How can an antibody grip a surface that mixes greasy side chains with charged and polar ones? The target is the bacterial ATP-dependent Clp protease adapter protein ClpS. The site joins a polar loop to helices where methionine, valine and leucine lie among charged residues, and any polar group buried there needs a partner to replace the water it loses.

Target sequence: MSQNDQQGDVATQKKSKTKAQKPRLFKVIFHNDDYTTMEFVVRALEVIFNKSPAEATQIMLRIHKRGQGVAGVYSREVAETKVHQTKEWARQEGHPLMVTMEPE

Starting antibody Fv: VH: QVQLLQSGAELVRPGSSVKISCKASGYSLKFSYIHWVKQRPGQGLEWIGQIFVVEGDTHYNGNFRDKATLTADKSSSTAYMHLSSLTSEDSAVYFCARGVFSPGALSYWGQGTLVTVSA VL: DIQMTQSPASLSVSVGETVTITCRASENIDNKLIWYQQKQGKSPQLLVYAADKLADGVPSRFSGSGSGTQYSLKINSLQSEDFGSYYCQHFKNGHLTFGAGTKLEIK

Here is the predicted structure of the unmutated complex.
């Protein structure tokens, strides 16, 4: 069996078969401020990030006490959408909530 | 209209204690800091302390640390202040208050509870 | 502890006059200053927060100003319903401190 037949085809097939294409995940991060209400943060976590009431409360308390908290981890496109939706809703309700995303 | 409703006036003897309630009407206190404020007749406002209702965490004015105990029941949306070892100096109106939009800014106030300590 | 020195302690004024009440902090409080109005026999009501922001429903004749250690509440063209007591307040690290108050009376 020729090494030339195996080098190109085996390497290509090995990369395509054994190398999983995993999406890069992004953390969506809420940042504490002095004006956004805790009630809004909990509602946003429940409605936009699909958190249970208990989970939303714990994330909100983390944001309040530690200065920031992770709302969720998603693919890039999903994270971008959730950041945009959260900011838009916050501004409509008069909240200066800062929402960012970064690689996990 | 959102209101804080306080328990009624108390007439008590020196050395006794009293517990004042503050119940939200029209909204939950769960995610609120509830503050308590003392006002003697003809005098100014004096901050007693605060409680974060969901966790029960408290912070007191040092002048009241041995006088007042703040508690809350998040399920009934009610905050409480217990005043102990009452003297005539404790005769005052006591208010509860809640901030909504800005830290430290008390947007909603209860109607006040008159406590009279009389021999 | 931050001390709040509020002045004057009282004012006797007429409807239509302009009034200025001052509040001086013992150190820089970075615009974390609040003003309340208390009418006789009533609970305090929020007027101004963050030094210069009017609370909802407060008439535009009220204004707050100042920075650092010096803050003011101004009432333009005083109305009969504006008489009562006024308190400044600062907060820091969950601790609230009130000024001694200013009683605004009809001349």
């Amino acid at each position: 069996m020729s090494q030339n037949d195996q080098q190109g085809d085996v390497a290509t097939q090995k990369k395509s078969k054994t190398k999983a294409q995993k999406p890069r995940l992004f953390k969506v991060i809420f940042h504490n401020d002095d004006y956004t209400t805790m009630e809004f943060v909990v509602r946003a976590l429940e409605v936009i990030f699909n958190k249970s009431p208990a989970e939303a409360t714990q994330i909100m308390l983390r944001i309040h006490k530690r200065g920031q908290g992770v709302a969720g981890v998603y693919s890039r496109e999903v994270a971008e959408t959730k950041v945009h939706q959260t900011k838009e809703w916050a501004r409509q309700e008069g909240h200066p909530l800062m929402v960012t995303m970064e690689p996990e | 209209q959102v209101q804080l409703l306080q328990s009624g006036a108390e007439l008590v003897r020196p050395g006794s204690s009293v517990k004042i309630s503050c119940k939200a009407s029209g909204y939950s206190l769960k995610f609120s800091y509830i503050h308590w404020v003392k006002q003697r007749p003809g005098q100014g406002l004096e901050w007693i302390g605060q409680i974060f209702v969901v966790e029960g965490d408290t912070h007191y004015n040092g002048n009241f640390r041995d006088k007042a105990t703040l508690t809350a029941d998040k399920s009934s949306s009610t905050a409480y202040m217990h005043l102990s070892s009452l003297t005539s100096e404790d005769s005052a109106v006591y208010f509860c208050a809640r901030g909504v939009f800005s830290p430290g800014a008390l947007s909603y106030w209860g109607q006040g509870t008159l406590v009279t300590v009389s021999a | 502890d931050i001390q709040m020195t509020q002045s004057p302690a009282s004012l006797s004024v007429s409807v239509g006059e302009t009034v200025t009440i001052t509040c001086r902090a013992s150190e820089n409080i970075d615009n974390k200053l609040i003003w309340y109005q208390q009418k006789q026999g009533k609970s305090p009501q929020l007027l101004v927060y963050a030094a210069d922001k009017l609370a909802d429903g407060v008439p535009s004749r009220f204004s707050g100003s100042g920075s650092g250690t010096q803050y003011s509440l101004k009432i333009n063209s005083l109305q009969s319903e504006d008489f009562g007591s006024y308190y400044c307040q600062h907060f820091k690290n969950g601790h609230l401190t009130f000024g001694a108050g200013t009683k605004l009376e009809i001349k």

Residues are numbered sequentially along each chain; those marked heavy or light belong to the antibody, the rest to the target. Every structure and binding effect here is a computer prediction, with nothing measured. Each mutant is compared with the baseline, the best design up to that point.

Q: In CDR-H3, heavy Ser102 touches Tyr35 and heavy Pro103 touches Asp34. What do heavy S102T and P103S do?

A: The pair is predicted to be beneficial and becomes the baseline. Both new residues form backbone hydrogen bonds with Asp34. Heavy Thr102 also meets His64, heavy Ser103 lies against Asp34 and Tyr35, and heavy Phe101 gains Thr37. Replacing proline frees a backbone NH, which may help the loops pair, though neither change is tested alone.

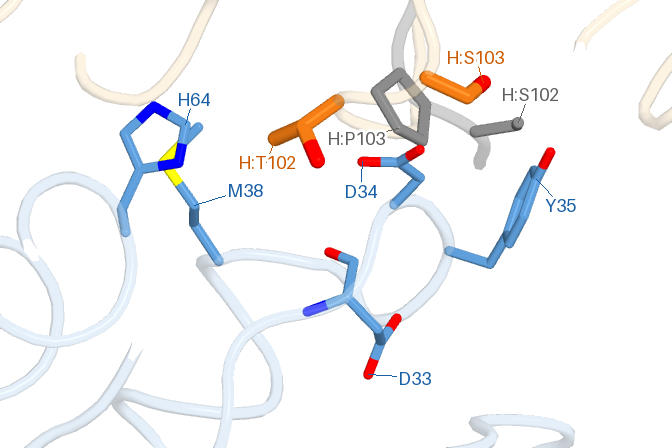
Heavy S102T and P103S near Asp34, Tyr35 and His64, with the old binder laid onto the new pose, old side chains gray, new ones orange and target residues blue. Each close-up shows one of several predicted models, with close polar atoms joined by dashes; the description keeps to bonds found in a majority of the models.

Q: Heavy Glu55, in CDR-H2, touches Leu61 and forms a salt bridge with Lys65, while heavy Phe101 rests on Tyr35 and Thr37. How do heavy E55I and F101R fare?

A: Predicted affinity is much lower, and no reliable pose emerges. Isoleucine cannot form the salt bridge and arginine brings a bulky charge to the loop, so either could be responsible.

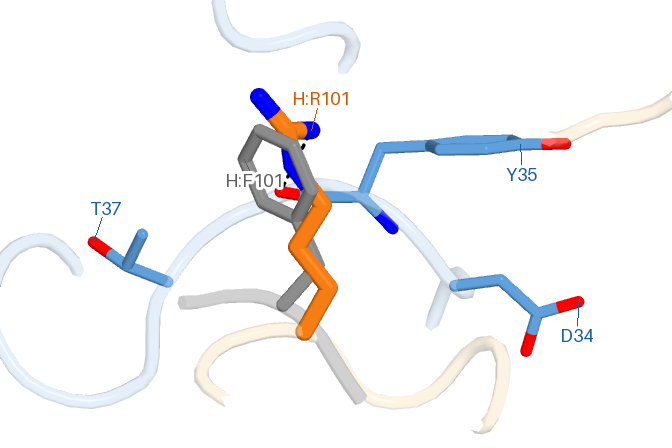
Heavy F101R, with Asp34, Tyr35 and Thr37.

Q: Heavy Phe31, in CDR-H1, nestles among Met38, Glu39, Val42, Thr57 and Met60. What if heavy F31H accompanies F101Y, at the ring touching Tyr35 and Thr37?

A: This is predicted to be strongly deleterious, leaving the antibody's placement uncertain. Polar histidine probably suits that largely greasy hollow poorly, although the tyrosine may contribute.

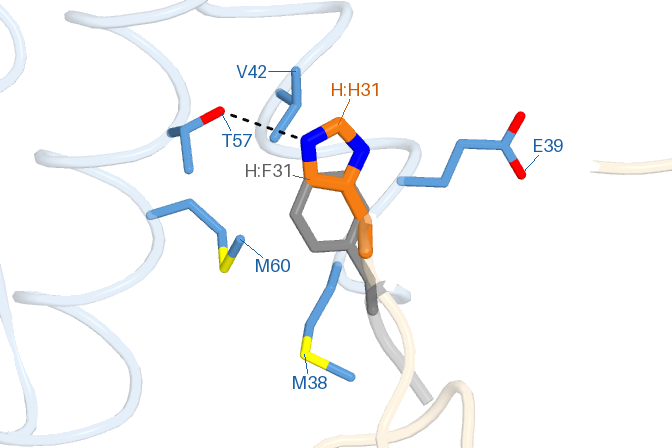
Heavy F31H, with Met38, Glu39, Val42, Thr57 and Met60.

Q: Heavy Arg98 now only grazes Glu39, and light Ala50, in CDR-L2, touches Tyr35. What comes of heavy R98Y with light A50Y?

A: Predicted affinity falls sharply, and the complex cannot be modelled with confidence. A large ring may crowd Tyr35, or losing the arginine may unsettle the base of CDR-H3.

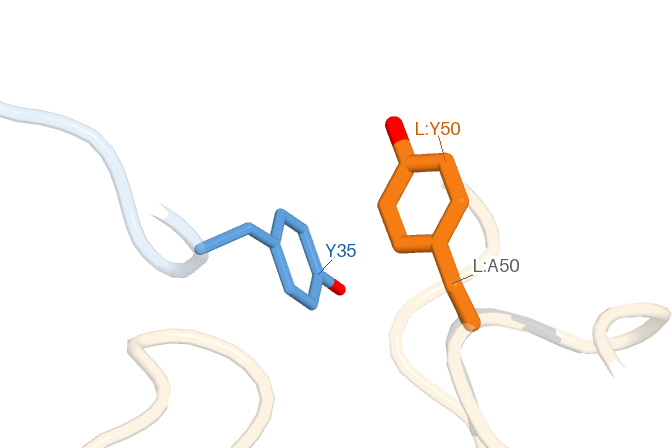
Light A50Y beside Tyr35, with the mutant laid onto the baseline's pose.

Q: Heavy Val100 just brushes Thr37, and heavy Phe101 lies against Tyr35 and Thr37. What follows from heavy V100L and F101N?

A: The mutant is predicted to be strongly beneficial and takes over as the baseline. Heavy Leu100 settles against Thr37 and makes a backbone hydrogen bond with Met38. Heavy Asn101 contacts Asp34 and Tyr35, hydrogen bonding to the latter's backbone. Heavy Thr102 adds a hydrogen bond to Asp34, while heavy Tyr33 loses its packing against His64. Together, the changes seem to satisfy more of the polar groups in and beside the target's loop.

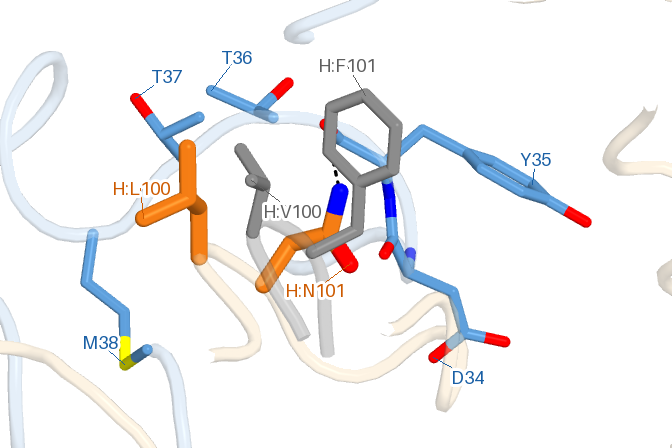
Heavy V100L and F101N, with the stretch from Asp34 to Met38.

Q: Heavy Tyr33 touches Met38 and hydrogen bonds to His64, whereas heavy Gly99 has no lasting target contact. What is the effect of heavy Y33F and G99A?

A: Predicted affinity is higher, and both changes are carried forward. Heavy Phe33 keeps Met38 without the hydrogen bond, heavy Ala99 stays clear of the target, and heavy Thr102 loses its contact with His64. The contacts do not explain the gain; alanine might stiffen CDR-H3.

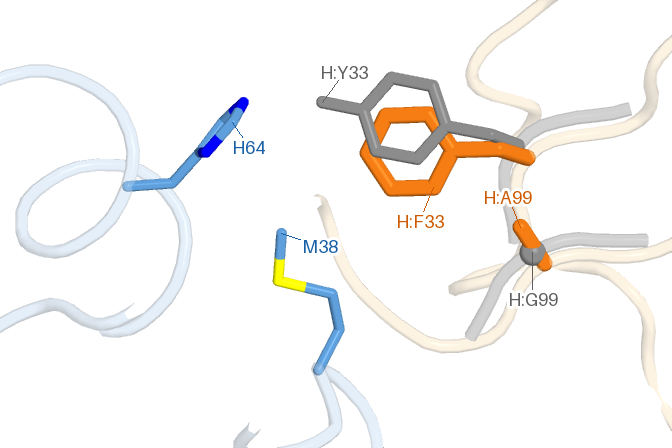
Heavy Y33F and G99A, with Met38 and His64.

Q: Heavy Phe31 occupies the hollow around Met38, Val42 and Met60, and heavy Gly56 makes no steady contact. How does the mutant with heavy F31Y and G56S compare?

A: It is predicted to be highly deleterious. Neither new residue holds on to the target, so the contacts in the hollow are gone. The hydroxyl may be awkward to bury, or serine may distort a CDR-H2 turn that relies on glycine.

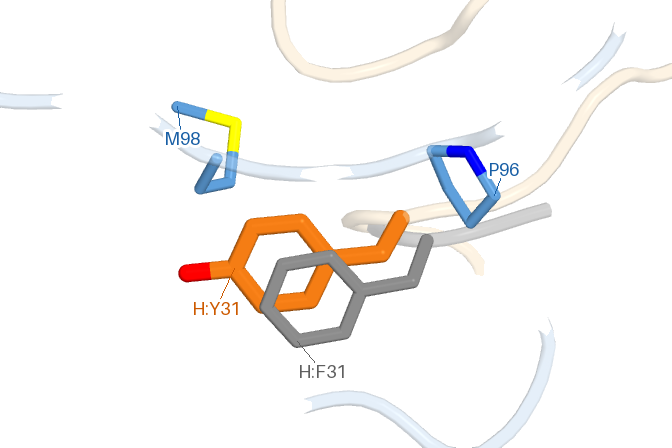
Heavy F31Y, with Pro96 and Met98 and the old binder laid onto the new pose.

Q: Heavy Phe52, in CDR-H2, covers Met38, Met60, Leu61 and His64. Heavy Ser103 touches Asp34 and Tyr35 and pairs with the Asp34 backbone. What about heavy F52L and S103P?

A: Predicted affinity is far lower. The antibody adopts another pose, with heavy Leu52 against Arg91 and Pro96, and heavy Pro103 against Gly94. Shrinking the side chain at the helices while removing a backbone NH at the loop plausibly weakens both footholds.

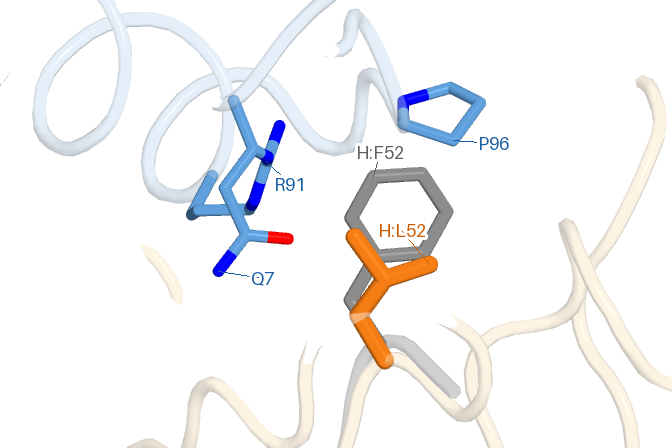
Heavy F52L, with Gln7, Arg91 and Pro96 and the old binder laid onto the new pose.

Q: Heavy Leu29 has no stable target contact, while heavy Phe31 sits among Met38, Glu39, Val42, Thr57 and Met60. What happens with heavy L29F and F31Y?

A: The combination is predicted to be deleterious. Heavy Phe29 stays off the target, but heavy Tyr31 keeps the ring's contacts and adds a hydrogen bond to Thr57. Tyrosine can therefore fit, which suggests that G56S contributed to the larger loss earlier. Here the new bond may not repay the hydroxyl's lost water, or heavy Phe29 may strain CDR-H1.

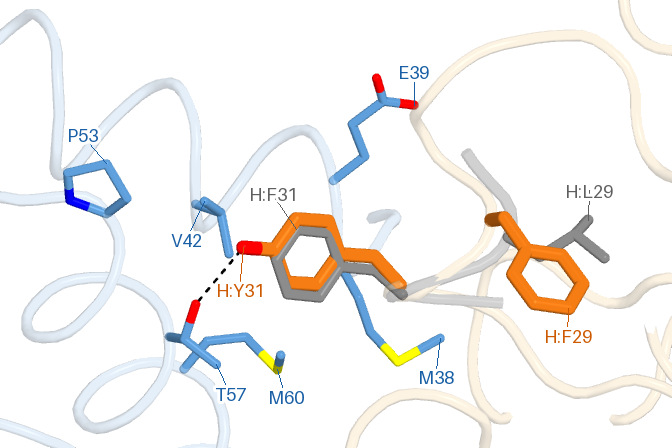
Heavy L29F and F31Y, with Met38, Glu39, Val42, Thr57 and Met60.

Q: What do heavy F52G and S103V do, replacing the ring on Met38, Met60, Leu61 and His64 and the serine beside Asp34 and Tyr35?

A: Predicted affinity drops steeply, with no dependable binding arrangement. Glycine leaves nothing to cover the helical patch, a likely cause, though valine's share is unknown.

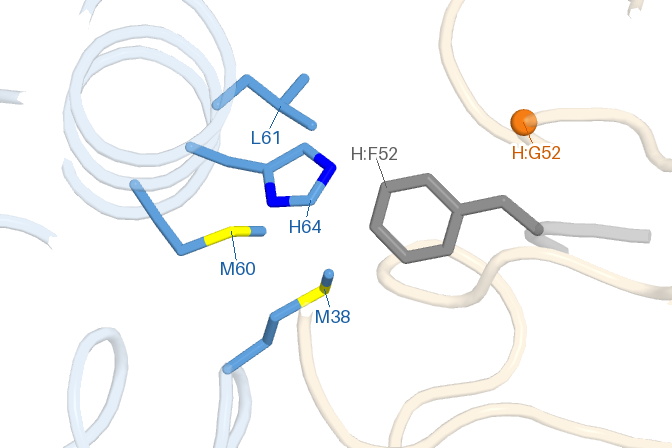
Heavy F52G, with Met38, Met60, Leu61 and His64.

Q: Heavy Arg98 by now has no persistent target contact, and heavy Thr102 hydrogen bonds with Asp34, including backbone to backbone. Where do heavy R98T and T102P lead?

A: They are predicted to be severely deleterious, and the pose is unresolved. Proline lacks both threonine's hydroxyl and its backbone NH, which could undo the pairing with Asp34. The arginine may also support the loop's shape.

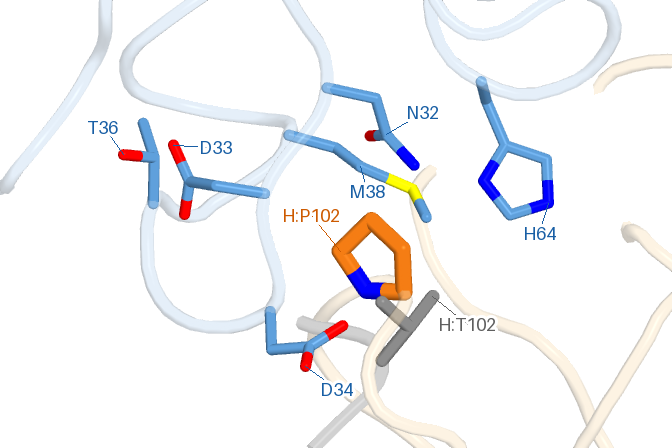
Heavy T102P, with Asp33, Asp34, Thr36 and His64.

Q: Heavy Phe31 fills the hollow by Val42 and Met60, and heavy Glu55 touches Leu61 and pairs with Lys65. What results from heavy F31L and E55I?

A: Predicted affinity is much lower, with no trustworthy model of the complex. Leucine may underfill the hollow, and the salt bridge cannot form. Both mutants containing heavy E55I lose heavily, but each carries another change.

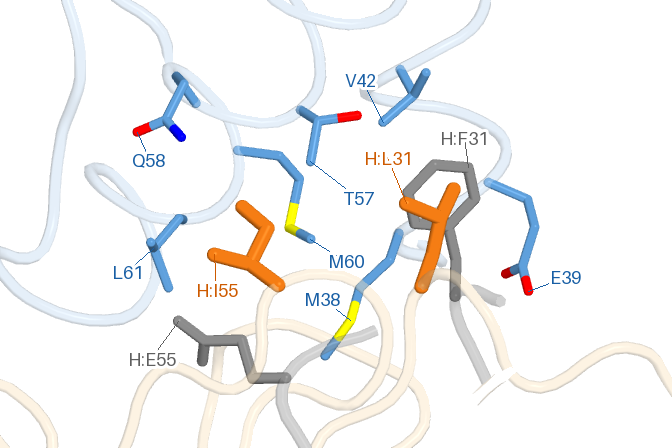
Heavy F31L and E55I, with Met38, Val42, Thr57, Met60 and Leu61.

Q: Heavy Phe52 spans Met38, Met60, Leu61 and His64, and heavy Ser103 adjoins Asp34 and Tyr35. How do heavy F52L and S103T perform?

A: This mutant is predicted to be deleterious. Heavy Thr103 preserves the serine's contacts and heavy Thr102 gains a hydrogen bond to the Asp34 backbone, but heavy Leu52 reaches only Met38. Heavy Leu100 lets go of Thr37 and Met38, and light Tyr49 of Tyr35. Leucine seems too small for the patch. The loss is milder than when it accompanies S103P, suggesting that threonine suits heavy position 103 better than proline.

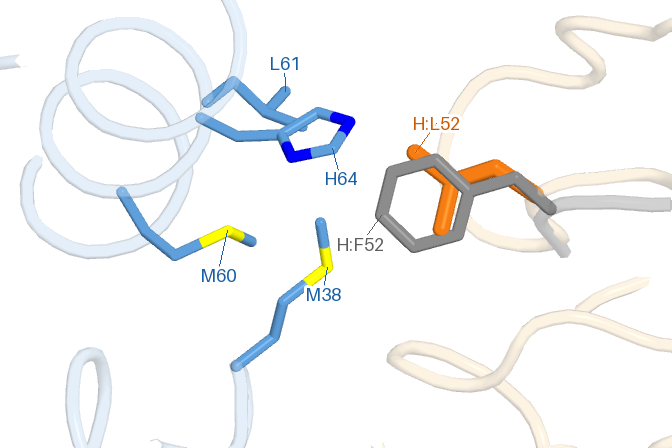
Heavy F52L, with Met38, Met60, Leu61 and His64.

Q: Heavy Thr102 and Ser103 both bond to the Asp34 backbone, and the serine also touches Tyr35. What is the effect of heavy T102Y and S103K?

A: Predicted affinity is far lower, and no convincing pose is found. Lysine might seem a natural partner for Asp34, but these bulky side chains probably prevent the close approach that backbone pairing requires.

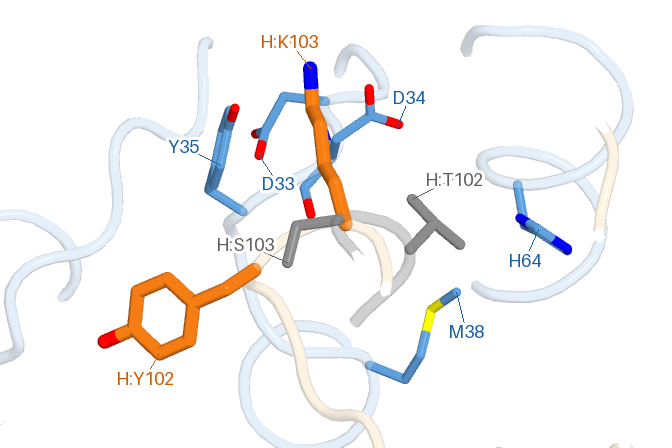
Heavy T102Y and S103K near Asp33, Asp34, Tyr35 and His64, with the mutant laid onto the baseline's pose.

Q: Heavy Leu100 touches Thr37 and bonds to the Met38 backbone, while heavy Ser103 engages Asp34 and Tyr35. What do heavy L100P and S103N bring?

A: Together they are predicted to be deleterious. Both positions keep their contacts, proline presumably bonding through its carbonyl, but light Lys32 loses its salt bridge with Asp34. A small shift in the loop may cost that charge pair.

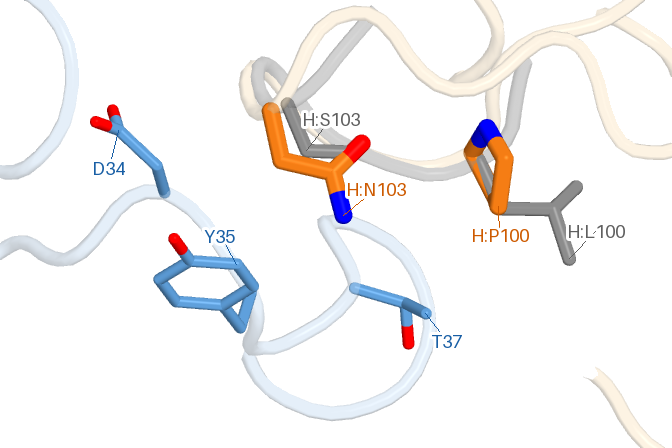
Heavy L100P and S103N, with Asp34, Tyr35 and Thr37.

Q: Heavy Phe52 lies across Met38, Met60, Leu61 and His64, and light Ala50 meets Tyr35. How do heavy F52S and light A50L fare?

A: The pair is predicted to be strongly deleterious. Light Leu50 still touches Tyr35, but heavy Ser52 has no lasting contact, and heavy Leu100 and Thr102 lose their backbone bonds to Met38 and Asp34. Losing the ring may loosen the whole interface, or the larger light-chain residue may displace CDR-H3.

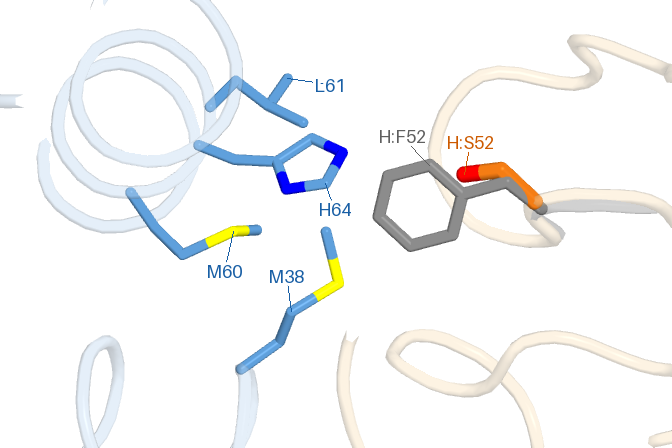
Heavy F52S, with Met38, Met60, Leu61 and His64.

The best design overall carries heavy Y33F, G99A, V100L, F101N, S102T and P103S. Its predicted affinity is far higher than that of the starting antibody, and its interface is modelled with confidence.

Final sequence: VH: QVQLLQSGAELVRPGSSVKISCKASGYSLKFSFIHWVKQRPGQGLEWIGQIFVVEGDTHYNGNFRDKATLTADKSSSTAYMHLSSLTSEDSAVYFCARALNTSGALSYWGQGTLVTVSA VL: DIQMTQSPASLSVSVGETVTITCRASENIDNKLIWYQQKQGKSPQLLVYAADKLADGVPSRFSGSGSGTQYSLKINSLQSEDFGSYYCQHFKNGHLTFGAGTKLEIK

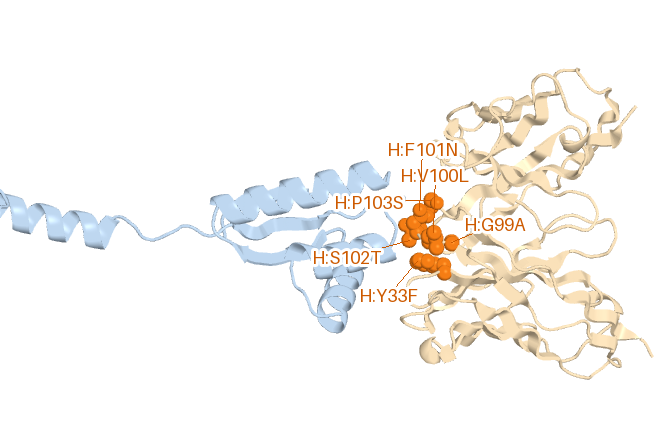
The whole final complex, with the target pale blue, the antibody pale orange and side chains that differ from the start as orange spheres.

On the target's helices, the predictions favor nonpolar aromatic rings: heavy Phe31 in the hollow by Val42 and Met60, heavy Phe52 across Met38, Met60, Leu61 and His64, and heavy Phe33 against Met38. At the edge they favor keeping an acid, heavy Glu55, opposite Lys65.

Along the target's loop, they favor leucine at heavy 100 against Thr37, followed by compact polar residues, heavy Asn101, Thr102 and Ser103, that hydrogen bond to the Asp34 and Tyr35 backbone. Light Lys32 supplies a positive charge for Asp34, while light Tyr49 and the small light Ala50 flank Tyr35.

Because the changes come in pairs, individual blame remains an inference, but the predictions argue against smaller or more polar residues at heavy 31 and 52, loss of the acid at heavy 55, proline or bulky side chains at heavy 102 and 103, and enlargement of light 50.